An antibody Fv against a DUF6292 domain-containing protein

The target, a Thermomonosporaceae DUF6292 domain-containing protein or possibly one domain of it: MTGRLRPLPHPDPFVEATRGYITRVGDALQQQGVSLSKVWLDPSHPRDATFVLGLEALVWNESEGFVLGEYVSGEPGVRTVLRDPVRLGGGVLPDPRAVPALLSDPAGGRPLPLRSFAAGHDGFEDRLAGYARD

The starting Fv: VH: QVQLVQSGAEVKKPGASVKVSCKASGYSLNFFADHWVRQAPGQGLEWMGRIRAVGGSTKYAPRLQDRVTMTRDTSTSTVYMELSSLRSEDTAVYYCARQDIIPFDFYWGQGTTVTVSS VL: DVVMTQSPLSLPVTLGQPASISCKSSQSVLDDFGNNQLHWFQQRPGQSPRRLIYKASERDSGVPDRFSGSGSGTDFTLKISRVEAEDVGVYYCMQEKHSSTTFGQGTRLEIK

Co-folded model of the target and the binder:
Amino acid sequence: MTGRLRPLPHPDPFVEATRGYITRVGDALQQQGVSLSKVWLDPSHPRDATFVLGLEALVWNESEGFVLGEYVSGEPGVRTVLRDPVRLGGGVLPDPRAVPALLSDPAGGRPLPLRSFAAGHDGFEDRLAGYARD
Amino acid sequence: QVQLVQSGAEVKKPGASVKVSCKASGYSLNFFADHWVRQAPGQGLEWMGRIRAVGGSTKYAPRLQDRVTMTRDTSTSTVYMELSSLRSEDTAVYYCARQDIIPFDFYWGQGTTVTVSS
Amino acid sequence: DVVMTQSPLSLPVTLGQPASISCKSSQSVLDDFGNNQLHWFQQRPGQSPRRLIYKASERDSGVPDRFSGSGSGTDFTLKISRVEAEDVGVYYCMQEKHSSTTFGQGTRLEIK
Repeated sequence: MTGRLRPLPHPDPFVEATRGYITRVGDALQQQGVSLSKVWLDPSHPRDATFVLGLEALVWNESEGFVLGEYVSGEPGVRTVLRDPVRLGGGVLPDPRAVPALLSDPAGGRPLPLRSFAAGHDGFEDRLAGYARD
Repeated sequence: QVQLVQSGAEVKKPGASVKVSCKASGYSLNFFADHWVRQAPGQGLEWMGRIRAVGGSTKYAPRLQDRVTMTRDTSTSTVYMELSSLRSEDTAVYYCARQDIIPFDFYWGQGTTVTVSS
Repeated sequence: DVVMTQSPLSLPVTLGQPASISCKSSQSVLDDFGNNQLHWFQQRPGQSPRRLIYKASERDSGVPDRFSGSGSGTDFTLKISRVEAEDVGVYYCMQEKHSSTTFGQGTRLEIK
């Protein structure tokens, strides 16, 4: 019986709020046969998460959504640096089951608006909380 | 079954160029990169370079970087390797290989024999 | 470039006996996450290569469990617990930790 790689619980509640979503994304990737080397949450401002896929990494952050590139450096607490990054489609919080398809979408990297915090409440935290409660 | 199908054998003279194609057939394009690897007669495998699926960036073996170009046509699911200024030492079987994301796999085309002779 | 050195280069083996192939890299292939970016390929006579083992020790789908990989950093081993006739071919290690991917010279396994 092989366990799946999942992000560890995070002591900062603001970062921890992302773990449910990131766990489901990681599970969807691994269910499709993606080999994850590691996954972690943080840093914040913006909150992000990193999935290491070998020589490449997939980074999620709450402003840009998913970005794929060649892994250069990173670790928990340190923002991941990518070479030749490409923003994927799907917005900032695509359905976790849809994320594997974004890796191969010919239109991947289509410009989507960055998430704006100017209006205050855009529903993002409610959507995110939905993944934490299962 | 997933297959990479390469173009046919080529005979070239020194100084010419060769362009080998590699077409993915029968499956989705969920992959990290396509690689090119060659094998001279009776010799081992030599990595030539790769072209990434996302963004199309290339990386070439330092010994070949001045002579090799890799390109792709996403509409036909085809990748190309062009080697210029051919020499007799370039006589080899040229393989494409795909590093898949879903499923996580690494698989090869059938090979293309390129013969360089005067 | 990272030099990958295999030994032996020729390996005659009696059917049913174990075989062991060494691969040494001139630089560590262990990444920051504890994964060795070292892979093993088999090339049967007249065929294209196929991957057997990835990340030093993980078997690819459809690869018999008589194949196993071990090692870390710079020293790696491919083992076949009981050699079968279908195992004849050339075995290559390959690293992809560093900027250029490189192969070992190959080890030719033959039945004696």

The site combined exposed strands with neighboring helices and loops. The light chain lay over target S35, S37, K38, W40, V52, L55 and Y71. CDR-H3 reached a hydrophobic patch around target V34, P100 and L103, and heavy F104 made a main-chain hydrogen bond with the backbone of target G33. CDR-H2 faced target E56 and E70, both acidic, along with the aliphatic L68 and V86, while CDR-H1 extended to target S104.

All structures and binding outcomes described here were computed by a structure prediction model, and none was measured. Binder residues are marked heavy or light, and each chain is numbered sequentially, without a standard antibody scheme.

Step 1. Light F33R, in CDR-L1, scored below the starting design. The phenylalanine had rested against target K38, W40, V52 and Y71, a largely aromatic and aliphatic surface. Arginine would trade a nonpolar ring for a positive charge close to the target lysine, which plausibly suits that surface less well. The variant could not be placed reliably, so this reading rests on the original contacts.

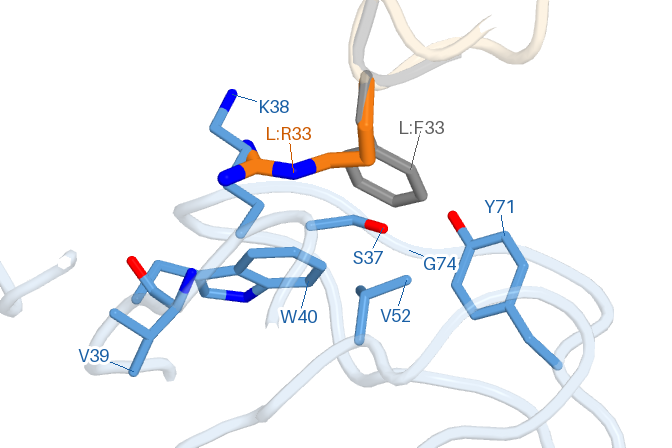
Light F33R beside target K38, W40, V52 and Y71, with the old side chain in gray, the new one in orange and target residues in blue. Only one of the repeated predictions is pictured each time, with dashes for its possible hydrogen bonds; the text follows the consensus of the predictions, so the two can differ.

Step 2. With light E96F, in CDR-L3, predicted affinity fell relative to the start. The glutamate had lain against target L55, so a hydrophobic replacement might have seemed a natural fit. No dependable model of the new complex emerged, and the old contact does not explain the loss, although a rigid ring may need more room than this position offers.

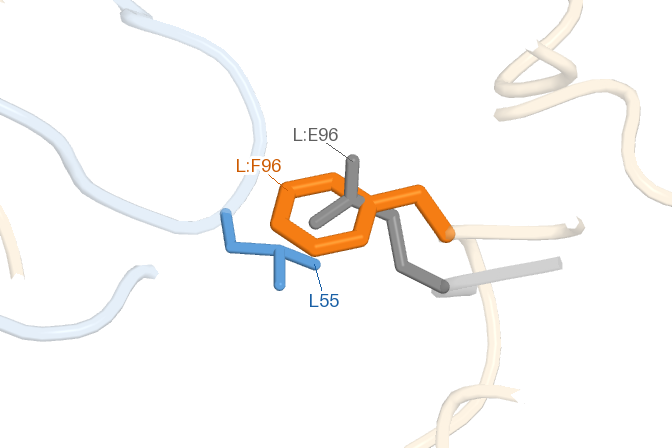
Light E96F next to target L55.

Step 3. Light K55T, in CDR-L2, was computed to be strongly unfavorable. The lysine had hydrogen-bonded to target S35 and S37, and without it the Fv's position became uncertain. Threonine can also donate a hydrogen bond, but its hydroxyl sits close to the backbone and probably could not span the distance to those serines.

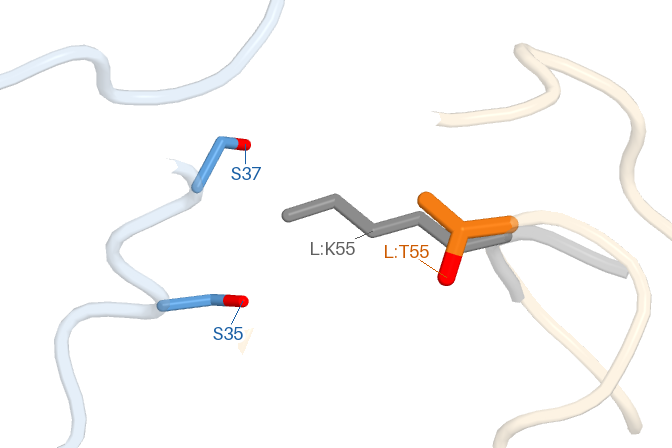
Light K55T with target S35 and S37.

Step 4. Heavy G55Q in CDR-H2 and heavy I101L in CDR-H3 were together inferior to the start by the score. The glycine had only grazed target V86, whereas the isoleucine had nestled against target V34 and L103. Glutamine adds bulk and restricts the backbone, and leucine moves a branch point within a hydrophobic contact. Either could have hurt, and with no trustworthy structure or single substitution to consult, the loss cannot be assigned.

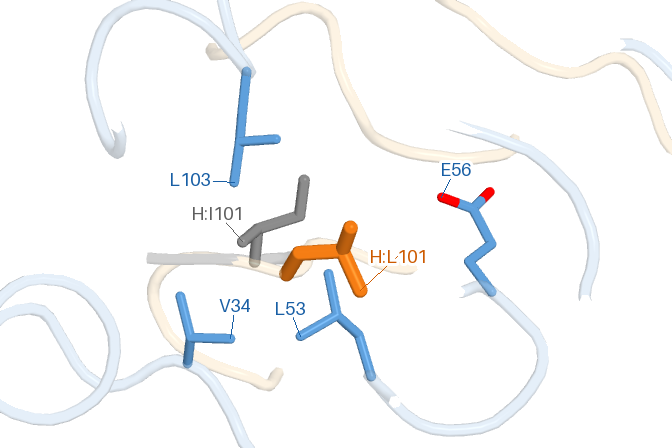
Heavy I101L among target V34, L53, E56 and L103.

Step 5. Predicted affinity was lower with light F33D than with the starting phenylalanine. Aspartate might in principle pair with target K38, but the prediction settled on no clear binding mode. Since both charges had now fared poorly here, the missing nonpolar contact with target W40, V52 and Y71 seemed a better explanation than charge repulsion alone.

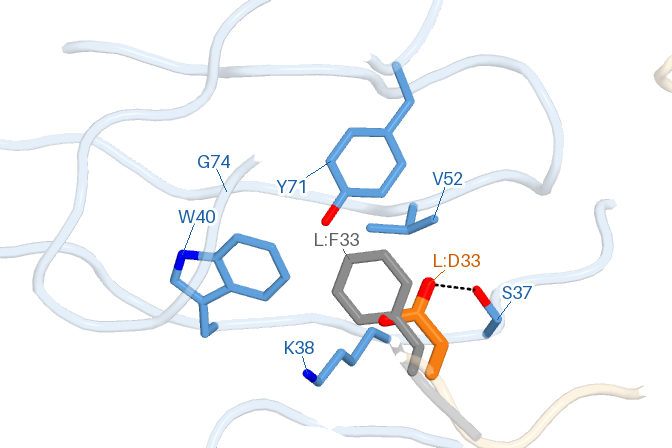
Light F33D near target K38, W40, V52 and Y71.

Step 6. Light F33I also scored below the start. Isoleucine preserved the hydrophobic character, yet this complex too was modelled without confidence. Taken together, the three replacements suggest that target W40, Y71 and their neighbors favor the broad, flat face of an aromatic ring, which a branched aliphatic chain cannot supply.

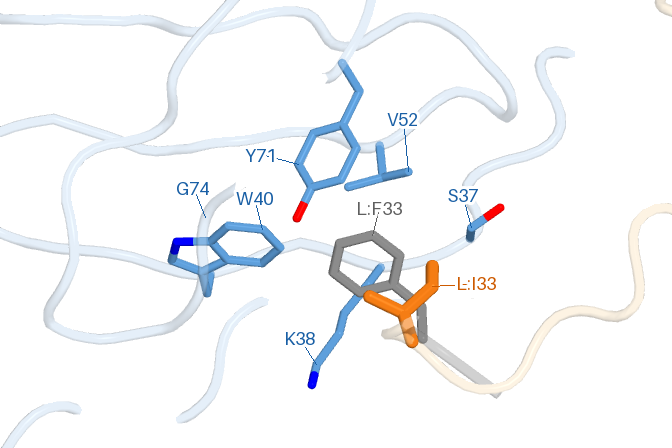
Light F33I alongside target K38, W40, V52 and Y71.

Step 7. Heavy I102Y, in CDR-H3, was computed to be unfavorable, leaving the start as the best design so far. The isoleucine had fitted among target Q32, V34 and P100. Tyrosine is longer and ends in a polar hydroxyl, so it may have been too large for that niche, though its placement was too uncertain to show a clash.

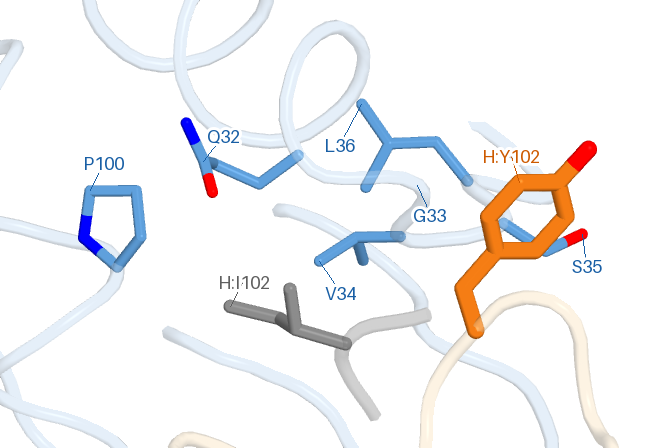
Heavy I102Y with target Q32, G33, V34 and P100.

Step 8. Heavy L29S in CDR-H1 came with heavy V54Y in CDR-H2, and predicted affinity rose; both were carried forward. The Fv shifted on the target. Heavy S29 settled against target S104, which the leucine had only brushed, and heavy Y54 kept the valine's contact with target V86 but not that with L68. Elsewhere, heavy Y27 met target S104 and hydrogen-bonded to its backbone, and heavy F31 reached target L68. In exchange, heavy N30 lost its packing against target S104, and heavy F32 left target L53 and E56. The smaller serine may have let CDR-H1 reseat, but neither substitution was tried alone, so the gain belongs to the pair.

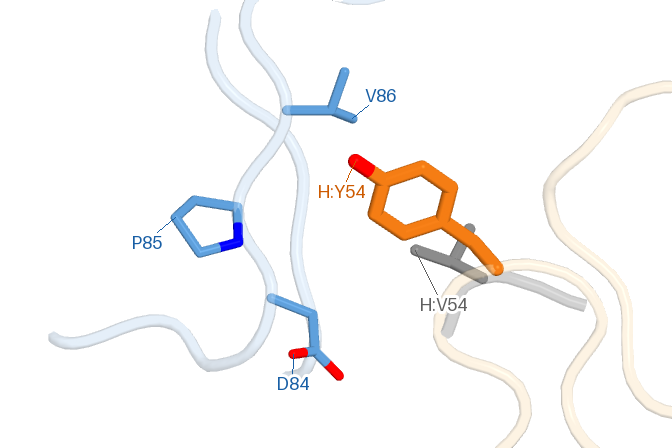
Heavy V54Y beside target D84, P85 and V86.

Step 9. Heavy G55S scored above the step 8 design and was retained. The serine itself only skimmed target D84 and V86, much as the glycine had skimmed D84. The clearer change was next door, where heavy Y54 gained a hydrogen bond to target E56 and packing against E56 and L68. Heavy R52 gave up a salt bridge to target D84, and light N35 lost its packing against target S37 and a hydrogen bond to that residue's backbone. The benefit was probably indirect, with serine favoring a loop conformation that seated the tyrosine better.

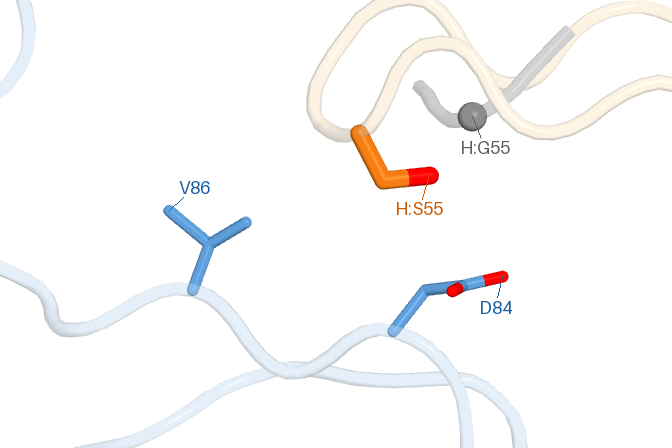
Heavy G55S near target D84 and V86.

Step 10. With heavy F31V, in CDR-H1, predicted affinity fell far below that of the best design so far. By this stage the phenylalanine lay across target L68, L88 and L103, and the valine variant yielded no convincing complex. Valine is hydrophobic too, but it was probably too short to bridge this cluster of leucines.

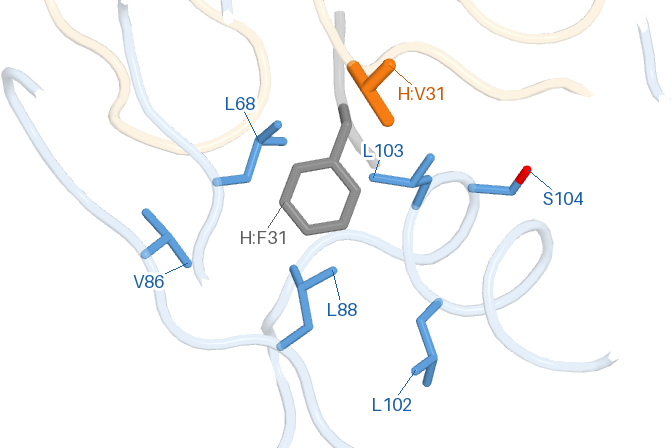
Heavy F31V among target L68, L88, L102 and L103.

Step 11. Heavy Y54K was far inferior by the score. The tyrosine had covered target E56, L68, G69 and V86 and hydrogen-bonded to E56. Lysine kept only the V86 contact and formed no salt bridge, despite the acidic residues nearby. Heavy S57 also lost its hydrogen bond to target D84, and light E96 parted from target L55. New contacts from heavy S55 to target D84, light N35 to target S37 and light K55 to the backbone of target S35 did not compensate. The ring and its hydroxyl apparently offered more here than a positive charge.

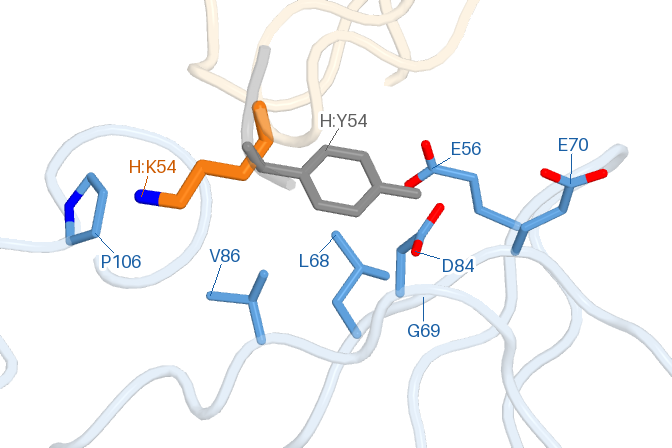
Heavy Y54K with target E56, L68, G69 and V86.

Step 12. Heavy A33V, in CDR-H1, was computed to be strongly favorable and gave the new best design so far. The alanine had made no consistent contact with the target, and the valine only just reached target E56. Across the interface, light F33 added packing against target S37. These small changes do not account for so large a gain. Valine may have filled space within the Fv and steadied the binding loops, but that is conjecture.

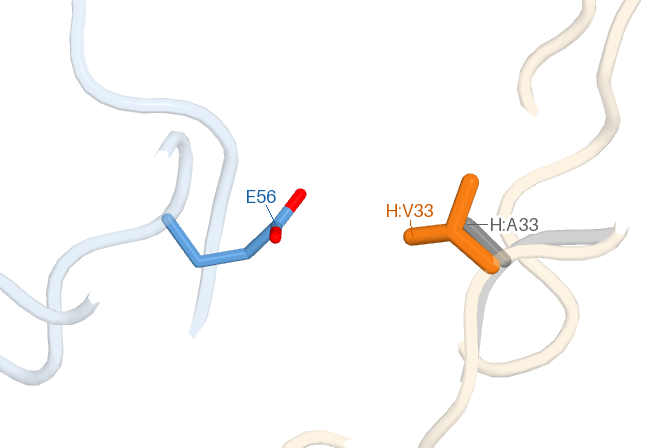
Heavy A33V next to target E56.

Step 13. Light Q37M, in CDR-L1, left predicted affinity essentially unchanged and was not carried forward. Glutamine and methionine both leaned on target L55. The two are similar in length, which suggests that this contact depended more on reach than on polarity.

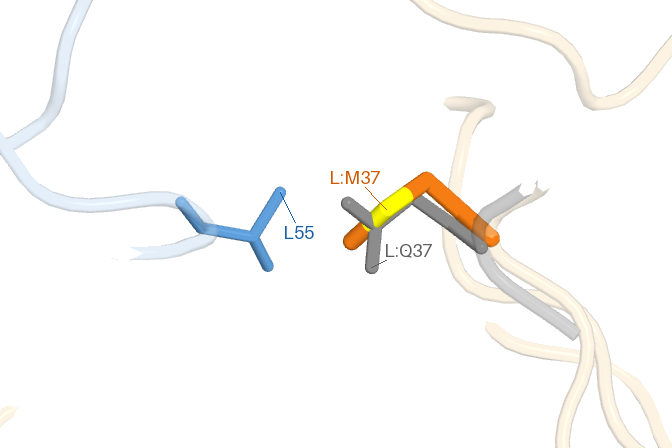
Light Q37M beside target L55.

Step 14. Heavy N30Y and heavy F31L, neighbors in CDR-H1, scored far below the step 12 design. The tyrosine made fuller contact with target P106 than the asparagine had. The leucine retained target L68 and L103 but lost the phenylalanine's reach to L88 and G108. Packing also disappeared between heavy R52 and target E56, and between heavy Y54 and target V86. Poorer coverage of the leucine cluster would agree with step 10, although the new tyrosine may have contributed to the loss as well.

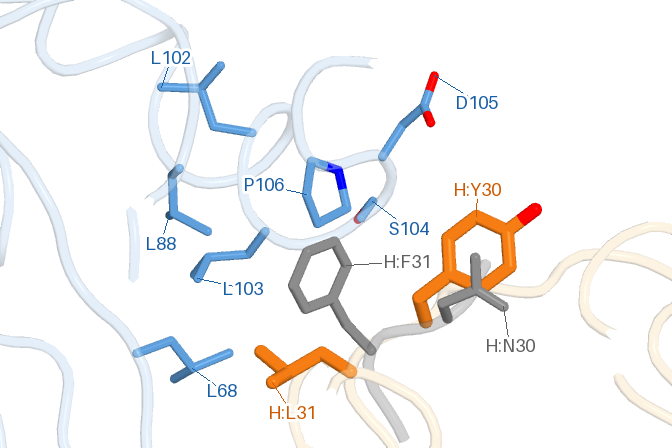
Heavy N30Y and F31L with target L68, L88, L103 and P106.

Step 15. Heavy R50Q and heavy R52L were made together in CDR-H2, and predicted affinity was much lower. Heavy R50 had formed a salt bridge with target E70, while heavy R52 had lain against and paired with both E56 and E70. The variant had no well-defined position on the target. Neutral side chains cannot replace those ion pairs, so lost charge complementarity is the likely cause, though the share of each arginine is unknown.

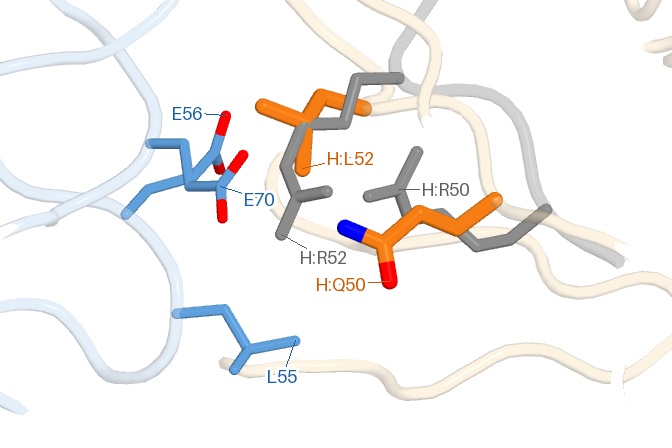
Heavy R50Q and R52L near target L55, E56 and E70.

Step 16. Light N35Q, in CDR-L1, scored about level with the best design so far and was not kept. The asparagine had hydrogen-bonded to target S37, whereas the longer glutamine made only a glancing contact, and light F33 also drew away from that serine. These particular contacts therefore seemed to contribute little.

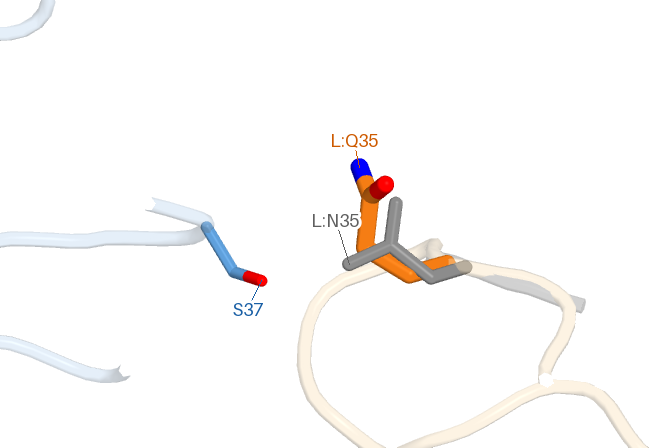
Light N35Q beside target S37.

The best design overall was that of step 12, carrying heavy L29S, A33V, V54Y and G55S with the light chain unchanged. Its predicted affinity was far higher than that of the start, and its interface was modelled with confidence.

Its sequence: VH: QVQLVQSGAEVKKPGASVKVSCKASGYSSNFFVDHWVRQAPGQGLEWMGRIRAYSGSTKYAPRLQDRVTMTRDTSTSTVYMELSSLRSEDTAVYYCARQDIIPFDFYWGQGTTVTVSS VL: DVVMTQSPLSLPVTLGQPASISCKSSQSVLDDFGNNQLHWFQQRPGQSPRRLIYKASERDSGVPDRFSGSGSGTDFTLKISRVEAEDVGVYYCMQEKHSSTTFGQGTRLEIK

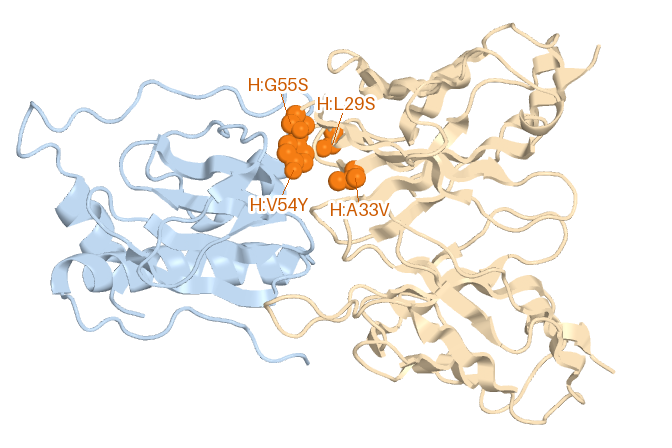
The whole final complex, with the target in pale blue, the binder in pale orange and the side chains that differ from the start as orange spheres.

Against this target, the predictions favored well-placed aromatic rings: heavy F31 across target L68, L88 and L103, light F33 against target K38, W40, V52 and Y71, and heavy Y54 over target L68 and V86 with a hydrogen bond to E56. They favored long basic side chains where partners were within reach, with heavy R50 and R52 facing the acidic pair of target E56 and E70, and light K55 meeting target S35 and S37. In CDR-H3, the preferred design kept isoleucine at heavy 101 and 102, along with the backbone hydrogen bond from heavy F104 to target G33. Modest side chains at the margins also counted, namely valine at heavy 33, serine at heavy 55 and, tested only alongside heavy V54Y, serine at heavy 29.

The predictions disfavored exchanging those rings for the aliphatic or charged residues tried, neutralizing the arginine pair, shortening light K55, or introducing a bulky ring at heavy 102 or light 96. Light 35 and 37 each tolerated a replacement of similar size, with no predicted gain.